# Designing a minibinder for an EVE domain-containing protein

The binder covers a patch of an EVE domain-containing protein made mostly of loops, with a short stretch of helix, where arginines lie among aromatic and polar side chains. The binder itself has 65 residues and four helices.

Target sequence: MPNHWLMKSEPHVYPWSQLVADGSTHWDGVRNYQARNIMRDDMKLGDLVLFYHSNCKPPHVAGVARVCKEGYPDHTAQDPTSNYFDAKATPENPRWIMVDIEHVQGMPELVPLPDMRDNVELEGMPLLQRFMRLSVQSVSKKNFKTVCHMGGLSRIPGE

Starting binder: DPEREYREQLAKMTPEDLEDDAAAAGFVVARHGGRISLLQLAEVLLGLSDEKVAQLAKEYRRRHQ

Modelled complex:
Amino acid sequence: MPNHWLMKSEPHVYPWSQLVADGSTHWDGVRNYQARNIMRDDMKLGDLVLFYHSNCKPPHVAGVARVCKEGYPDHTAQDPTSNYFDAKATPENPRWIMVDIEHVQGMPELVPLPDMRDNVELEGMPLLQRFMRLSVQSVSKKNFKTVCHMGGLSRIPGE
Amino acid sequence: DPEREYREQLAKMTPEDLEDDAAAAGFVVARHGGRISLLQLAEVLLGLSDEKVAQLAKEYRRRHQ
């Protein structure tokens, strides 16, 4: 059975509609060590991802993606023109990791953060902790299923 | 209680993320000319995304090399 994750993207940086158009993307620019470690050590090919839009009104889950390439060096760390450049990253010690994710299924209904907070079945979901910063976080199978149902999916991806 | 909530967040961080958070705190303090209360600092830091903490930490280190 696949693991389940949530990954945050700002709509102005990389909207869900762009993932649909692209089919897949490399998830570059992660510079938090805990999030990097999750991508490097825990995310596996075929794992499912709730694609979450932060920094918008309201923040919401837009769809389901899937890990289609496991952790590998984030090339933007070595590109001096990138906003994500890290002078300490080298080919021998790349420091930062990305994964690729691919489109699976858009939610027929967007799942707003306020609605998730009001849903007692999601109690304990990390995203719902006050001031949760982490842009890559684990999701239980139970919470993943509940969010998908809130989004109007009758067939849950990975089932 | 922002100070308690901030302390709880610190307890969950890797050592390396704690170093970035401390650097981002340094940036915030410097931006306020050192005129920021501990409560105000905690409120600002609790509101930052992990991406913003990394950005501010990088900028703080660059200015204080």
């Amino acid at each position: 059975m696949p693991n389940h994750w949530l990954m945050k993207s700002e709509p102005h940086v990389y909207p869900w509609s762009q993932l649909v158009a692209d089919g897949s993307t490399h998830w570059d620019g992660v510079r938090n060590y805990q999030a990097r470690n999750i991508m490097r050590d825990d995310m596996k090919l075929g794992d499912l991802v709730l694609f979450y839009h932060s920094n918008c009104k309201p923040p919401h889950v837009a769809g389901v993606a899937r890990v289609c390439k496991e952790g590998y060096p984030d090339h933007t760390a070595q590109d001096p023109t990138s906003n994500y450049f890290d002078a300490k990253a080298t080919p021998e010690n790349p420091r930062w990791i990305m994964v690729d994710i691919e489109h699976v299924q858009g939610m027929p209904e967007l799942v707003p953060l306020p609605d998730m907070r009001d849903n007692v079945e999601l109690e304990g979901m990390p995203l719902l902790q006050r001031f949760m910063r982490l842009s890559v976080q684990s999701v239980s199978k139970k919470n993943f299923k509940t969010v998908c149902h809130m989004g109007g999916l009758s067939r849950i991806p990975g089932e | 209680d922002p100070e308690r909530e901030y302390r709880e967040q610190l307890a969950k961080m890797t050592p390396e993320d704690l170093e970035d958070d401390a650097a981002a705190a340094g940036f915030v303090v410097a931006r306020h000319g050192g005129r920021i209360s501990l409560l105000q600092l905690a409120e600002v830091l609790l509101g930052l995304s992990d991406e913003k903490v990394a950005q501010l930490a990088k900028e703080y280190r660059r200015r204080h090399q």

All structures here are computed, and all binding effects are estimates that no experiment has tested. Each candidate is made from, and compared with, the incumbent, the best design so far. Replacements are always in the binder, and the residues they contact belong to the target.

## Candidate 1

Problem: Binder D20 grazes target R31 and Y33, while binder L46 packs against target F131. Following D20E+L46K, how does predicted binding compare with the incumbent's?

Solution: It is far worse, and no reliable pose emerges. Lysine brings positive charge toward an arginine-rich surface, but either replacement could be responsible.

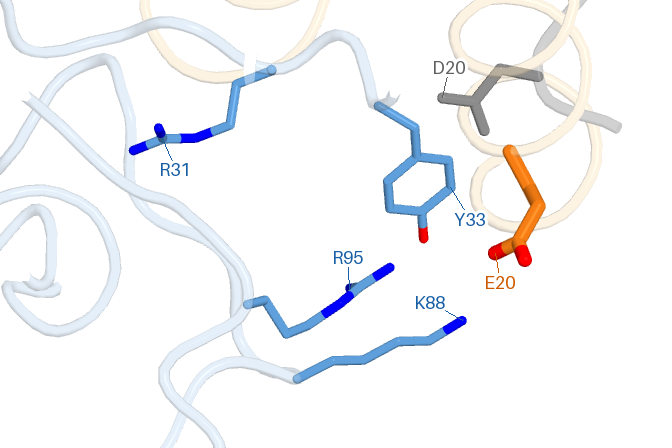
D20E near target R31 and Y33, with the old side chain gray, the new one orange and target residues blue. Here and below, any dashes link polar atoms that lie close in one sampled model; a bond that most other predictions lack is treated as absent in the text.

## Candidate 2

Problem: In helix 4, E51 has no steady contact and V53 brushes R133. Does E51K+V53Y compromise predicted binding?

Solution: Yes, severely, leaving the pose uncertain. The charge reversal may be unwelcome near arginines, or the tyrosine may be too bulky.

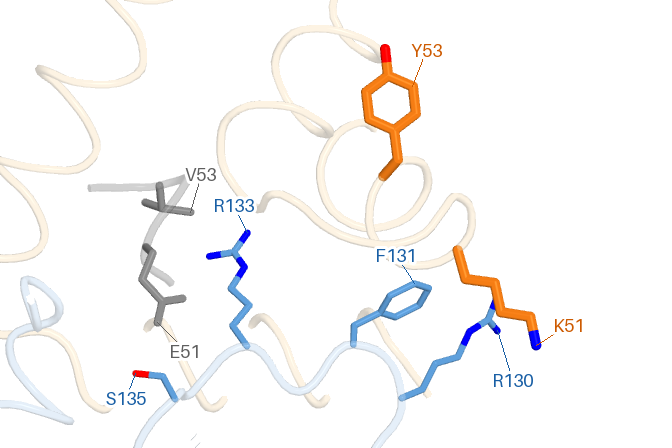
E51K+V53Y with target R130, F131, R133 and S135.

## Candidate 3

Problem: D20 lies at the interface's edge, whereas D50 nestles against N32, R133, L134 and S135, hydrogen-bonding to the side chain and backbone of S135. What is the net predicted effect of D20E+D50E?

Solution: A net loss, without a dependable pose. Both replacements keep the charge and add one carbon, which suggests that length matters at one or both sites.

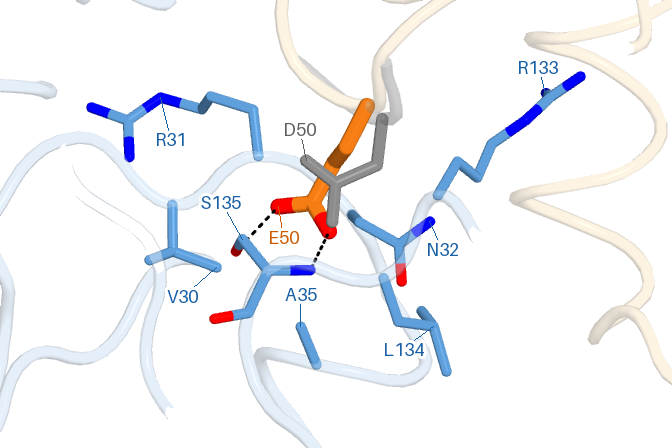
D50E among target N32, R133, L134 and S135.

## Candidate 4

Problem: D17, in helix 2, rests against N32 and Y33 and hydrogen-bonds to the backbone of Y33 and Q34. True or false: D17Q is predicted to outperform the incumbent.

Solution: False, it falls far short and cannot be placed confidently. A short carboxylate suits backbone NH groups at the start of a helix, and the longer, neutral glutamine probably cannot match that fit.

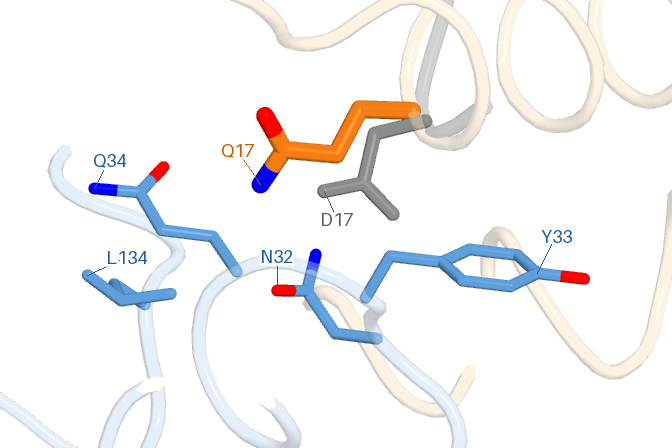
D17Q with target N32, Y33 and Q34.

## Candidate 5

Problem: E5, in helix 1, forms a salt bridge with R130 and touches F131; loop residue S49 skims R133. Going by the prediction, would one regret ordering E5W+S49D?

Solution: Probably; modelled binding gets much worse and the pose is unresolved. Tryptophan cannot form the salt bridge, though aspartate might also disturb the loop.

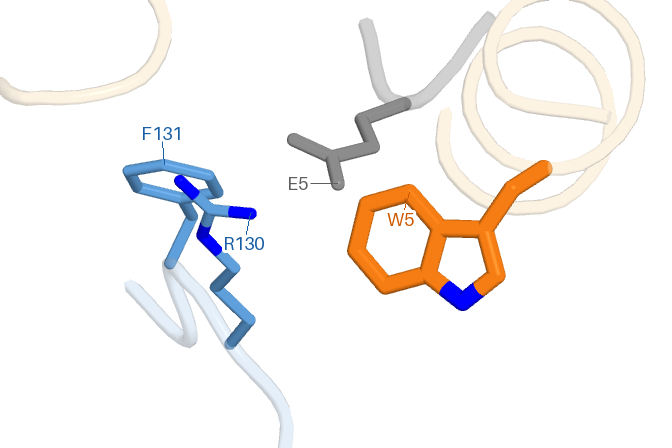
E5W beside target R130 and F131.

## Candidate 6

Problem: D20 touches R31 and Y33 only lightly. Does D20G undermine the incumbent's predicted binding?

Solution: Yes, badly, and no trustworthy pose remains. Such faint contacts hardly explain this. Glycine may loosen helix 2, or the aspartate's charge may matter near R31.

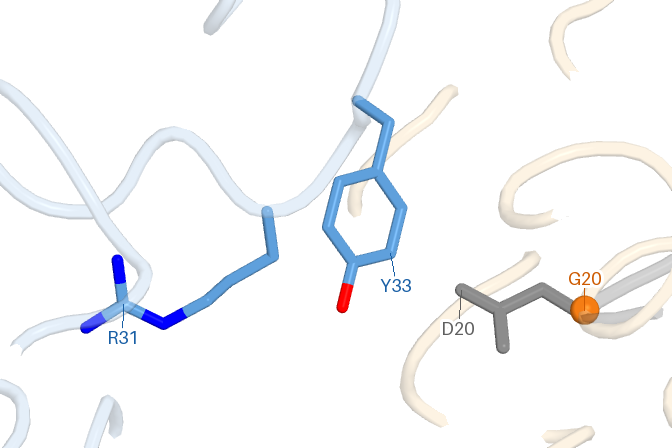
D20G near target R31 and Y33.

## Candidate 7

Problem: E5 contacts R130 and F131. Following E5P, how does the binder compare with the incumbent?

Solution: It is predicted to bind far worse, with no settled pose. Proline removes the charge and lacks a backbone NH, so it may also distort helix 1.

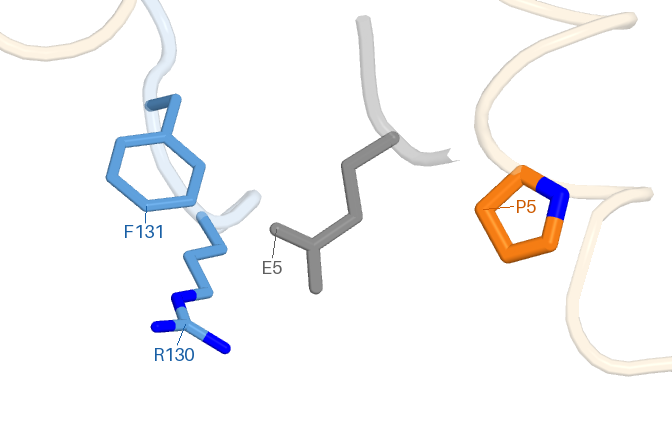
E5P beside target R130 and F131.

## Candidate 8

Problem: L46, in helix 3, leans on F131, and V53 just reaches R133. Is predicted binding compromised by L46E+V53L?

Solution: Yes, heavily, and the pose is unclear. Both candidates that enlarge V53 lose, which hints at crowding, but neither isolates that replacement.

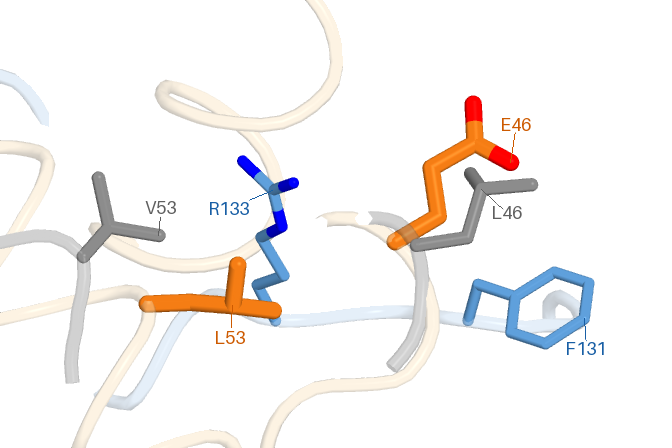
L46E+V53L with target F131 and R133.

## Candidate 9

Problem: V29, in helix 2, makes no steady target contact. What is the net predicted effect of V29A?

Solution: A net gain, so this becomes the incumbent. A29 also stays off the target, but helix 1 engages more widely: P2 meets R130, Y6 meets F131, and Q9 hydrogen-bonds to Q129. The E5 salt bridge goes, as do the contacts of L48 and D50 with R133. The smaller, helix-favoring alanine may let the helices settle differently.

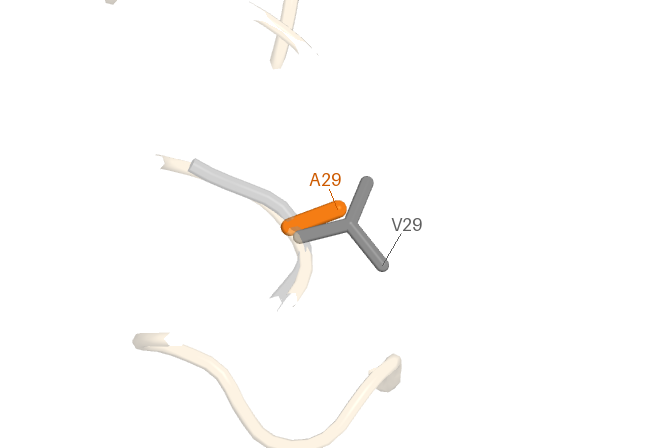
V29A, with no target residue near enough to draw.

## Candidate 10

Problem: E16 lies against Y33, and L45 against R133. True or false: E16W+L45Y is expected to outperform the incumbent.

Solution: False, it underperforms by a wide margin and lacks a credible pose. One or both large rings may simply not fit.

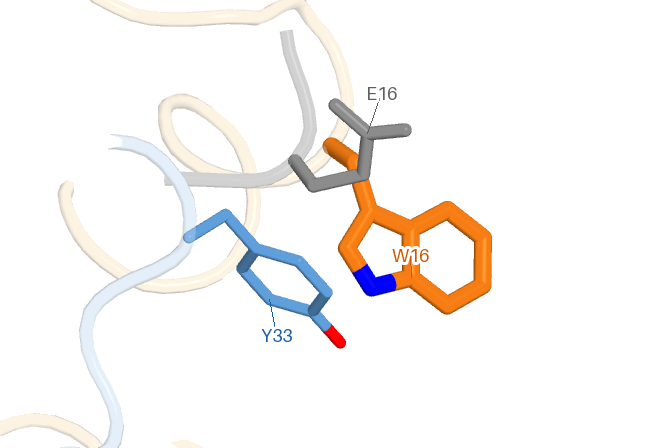
E16W beside target Y33.

## Candidate 11

Problem: L46 now packs against F131 and R133, and E51 against Y84. Is L46E+E51F an order one would regret?

Solution: No, predicted binding improves, and both replacements carry forward. E46 keeps those contacts and adds a hydrogen bond to the F131 backbone. F51 spreads across R31, N83 and Y84, a plausible bed for an aromatic ring, and Q9 gains a bond to the R130 backbone. Neither replacement earns sole credit. L46E also appears in candidate 8, so its partner or the V29A background evidently matters.

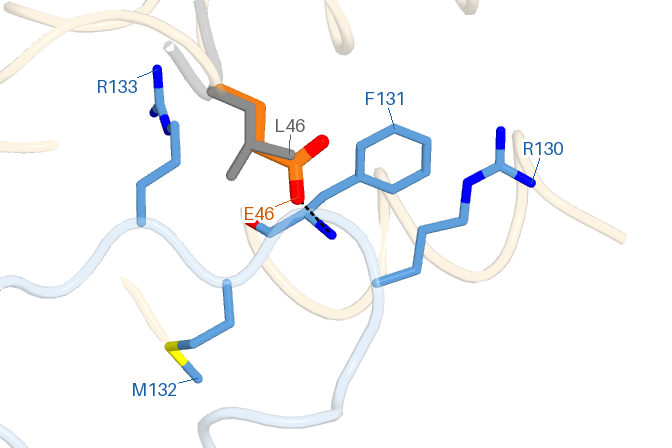
L46E with target R130, F131, M132 and R133.

## Candidate 12

Problem: D21 forms a salt bridge with R133, while R63 has no steady contact. Does D21H+R63Q undermine what the incumbent does well?

Solution: No, it is predicted to build on it and becomes the incumbent. H21 only grazes R133, Q63 stays clear, and E46 stops packing on R133. However, the backbones of L45 and L48 now hydrogen-bond to that arginine, perhaps outweighing the salt bridge. Removing R63's positive charge could also help.

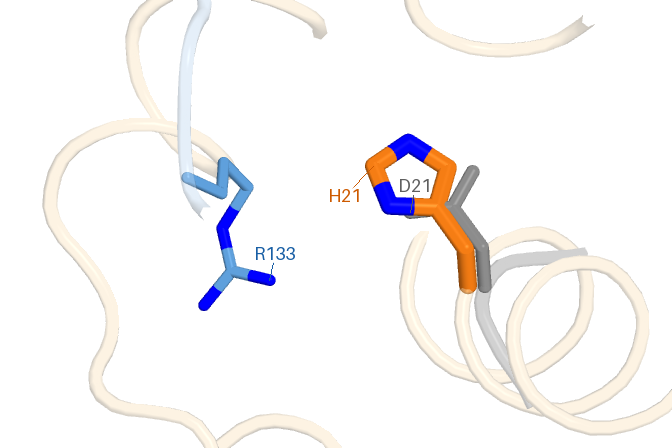
D21H beside target R133.

## Candidate 13

Problem: Neither R7 nor A30 steadily touches the target. Following R7Q+A30E, how does predicted binding compare?

Solution: It is comparable, and the incumbent stays. Both new side chains remain off the interface, apparently too distant for their charges to matter.

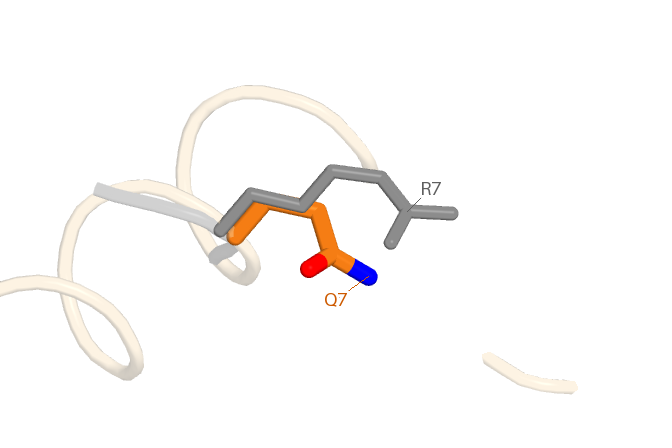
R7Q, with no target residue within drawing range.

## Candidate 14

Problem: K12 hydrogen-bonds to Q129, and D20 brushes Y33. Does K12M+D20E compromise modelled binding?

Solution: Yes, it does. M12 cannot donate that bond and only skims Q34 and Q129, E20 loses contact, and Q9 releases the R130 backbone. The lost bonds are a likely cause, although every candidate containing D20E has lost.

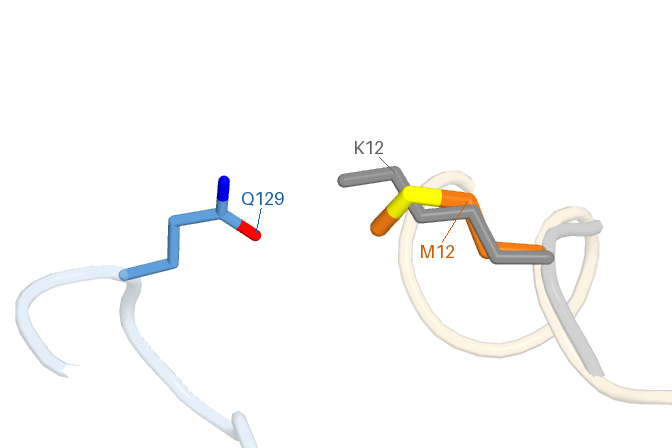
K12M beside target Q129.

## Candidate 15

Problem: A30 and L56 both lack steady target contacts. What net effect is expected from A30E+L56A?

Solution: Essentially none. E30 and A56 make no lasting contact either, which probably explains the tie.

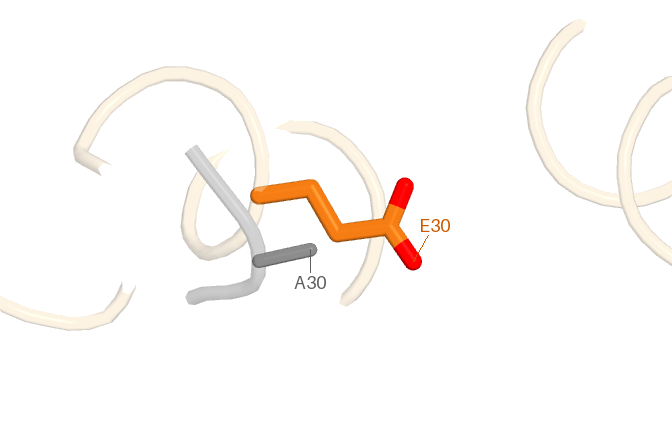
A30E, with no target residue close enough to show.

## Candidate 16

Problem: R7 and L56 sit off the interface. True or false: R7Q+L56A is predicted to outperform the incumbent.

Solution: False, the two roughly tie. Neither new side chain engages the target.

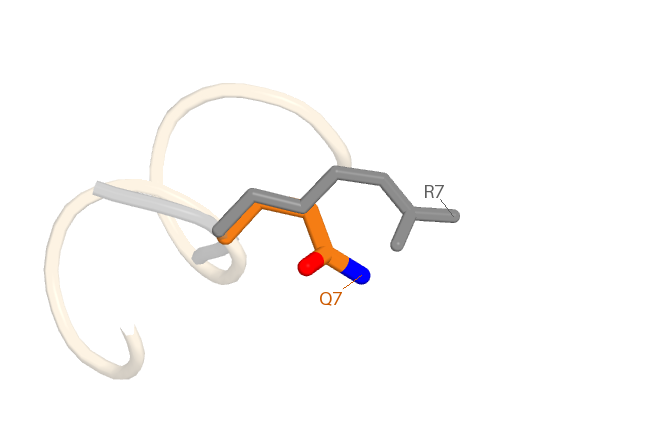
R7Q, with no target residue drawn nearby.

## Candidate 17

Problem: R7, in helix 1, has no steady target partner. Would one regret ordering R7Q alone?

Solution: Not really; predicted binding is about unchanged. Q7 finds no partner either, so the charge here seems dispensable.

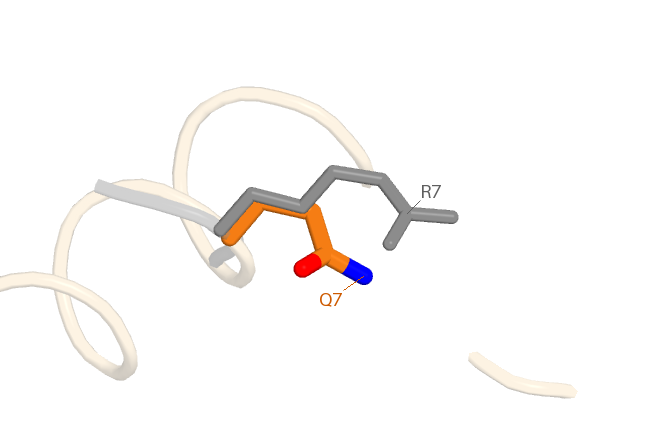
R7Q, too far from the target for any of its residues to appear.

## Candidate 18

Problem: D50 packs against N32 and hydrogen-bonds to S135. Does D50H undermine the incumbent's predicted binding?

Solution: Yes, drastically, leaving no reliable pose. Together with the loss for D20E+D50E, this suggests a snug polar site sized for aspartate.

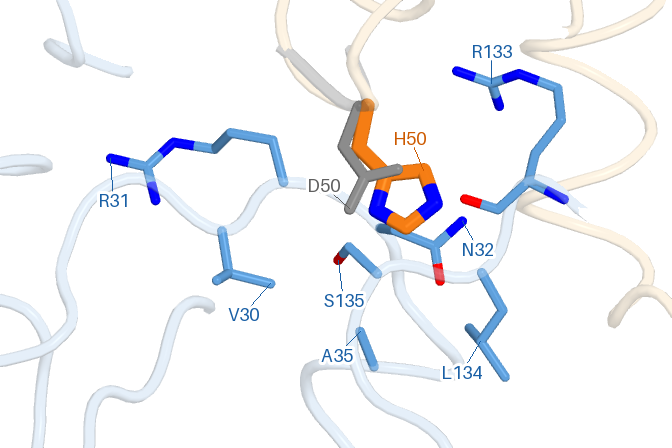
D50H among target N32, R133, L134 and S135.

## Candidate 19

Problem: L56, in helix 4, makes no steady target contact. Following L56A alone, how does predicted binding compare?

Solution: It is comparable, so the incumbent stands. A56 also stays clear of the target, and the leucine's bulk appears unnecessary for the interface.

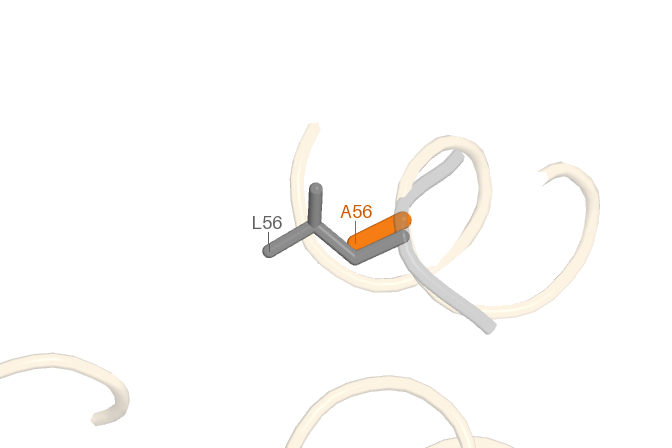
L56A, with no target residue near enough to draw.

## What the target wants

The best design is candidate 12, which carries D21H+V29A+L46E+E51F+R63Q. It is predicted to bind far better than the start, with a confidently modelled interface.

Final binder: DPEREYREQLAKMTPEDLEDHAAAAGFVAARHGGRISLLQLAEVLEGLSDFKVAQLAKEYRRQHQ

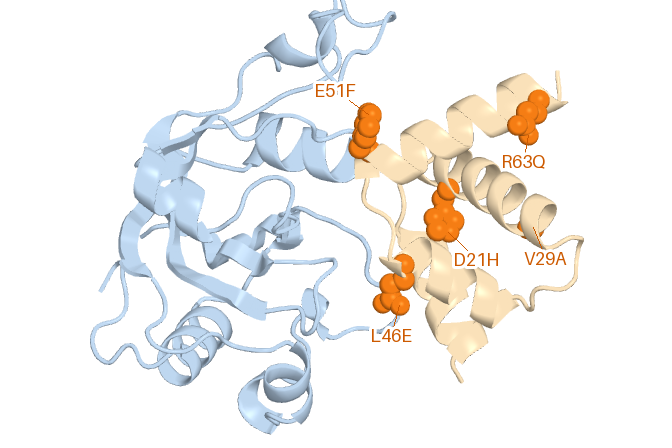
The final complex, with the target pale blue, the binder pale orange and side chains that differ from the start as orange spheres.

The predictions favor short acidic side chains at two binder positions: D17 against the backbone of target Y33 and Q34, and D50 between target N32 and S135. They also favor keeping D20, despite its faint contacts.

Target F131 is a packing hub for binder E5, Y6, Q9, A42 and E46. Beside it, polar side chains fit well: binder Q9 and K12 hydrogen-bond to target Q129, E43 pairs with R130, and E46 bonds to the F131 backbone. Target R133 is held by the binder's backbone at positions 45, 48 and 49, without needing a salt bridge from position 21. The favored design also has an aromatic F51 against target N83 and Y84, and a small A29 away from the interface.

The predictions argue against glutamine at 17, larger residues at 50, proline at 5 and glycine at 20. From paired replacements, they more tentatively discourage lysine at 46 or 51 and extra bulk at 5, 16, 45 or 53. The replacements tried at 7, 30 and 56 make little predicted difference.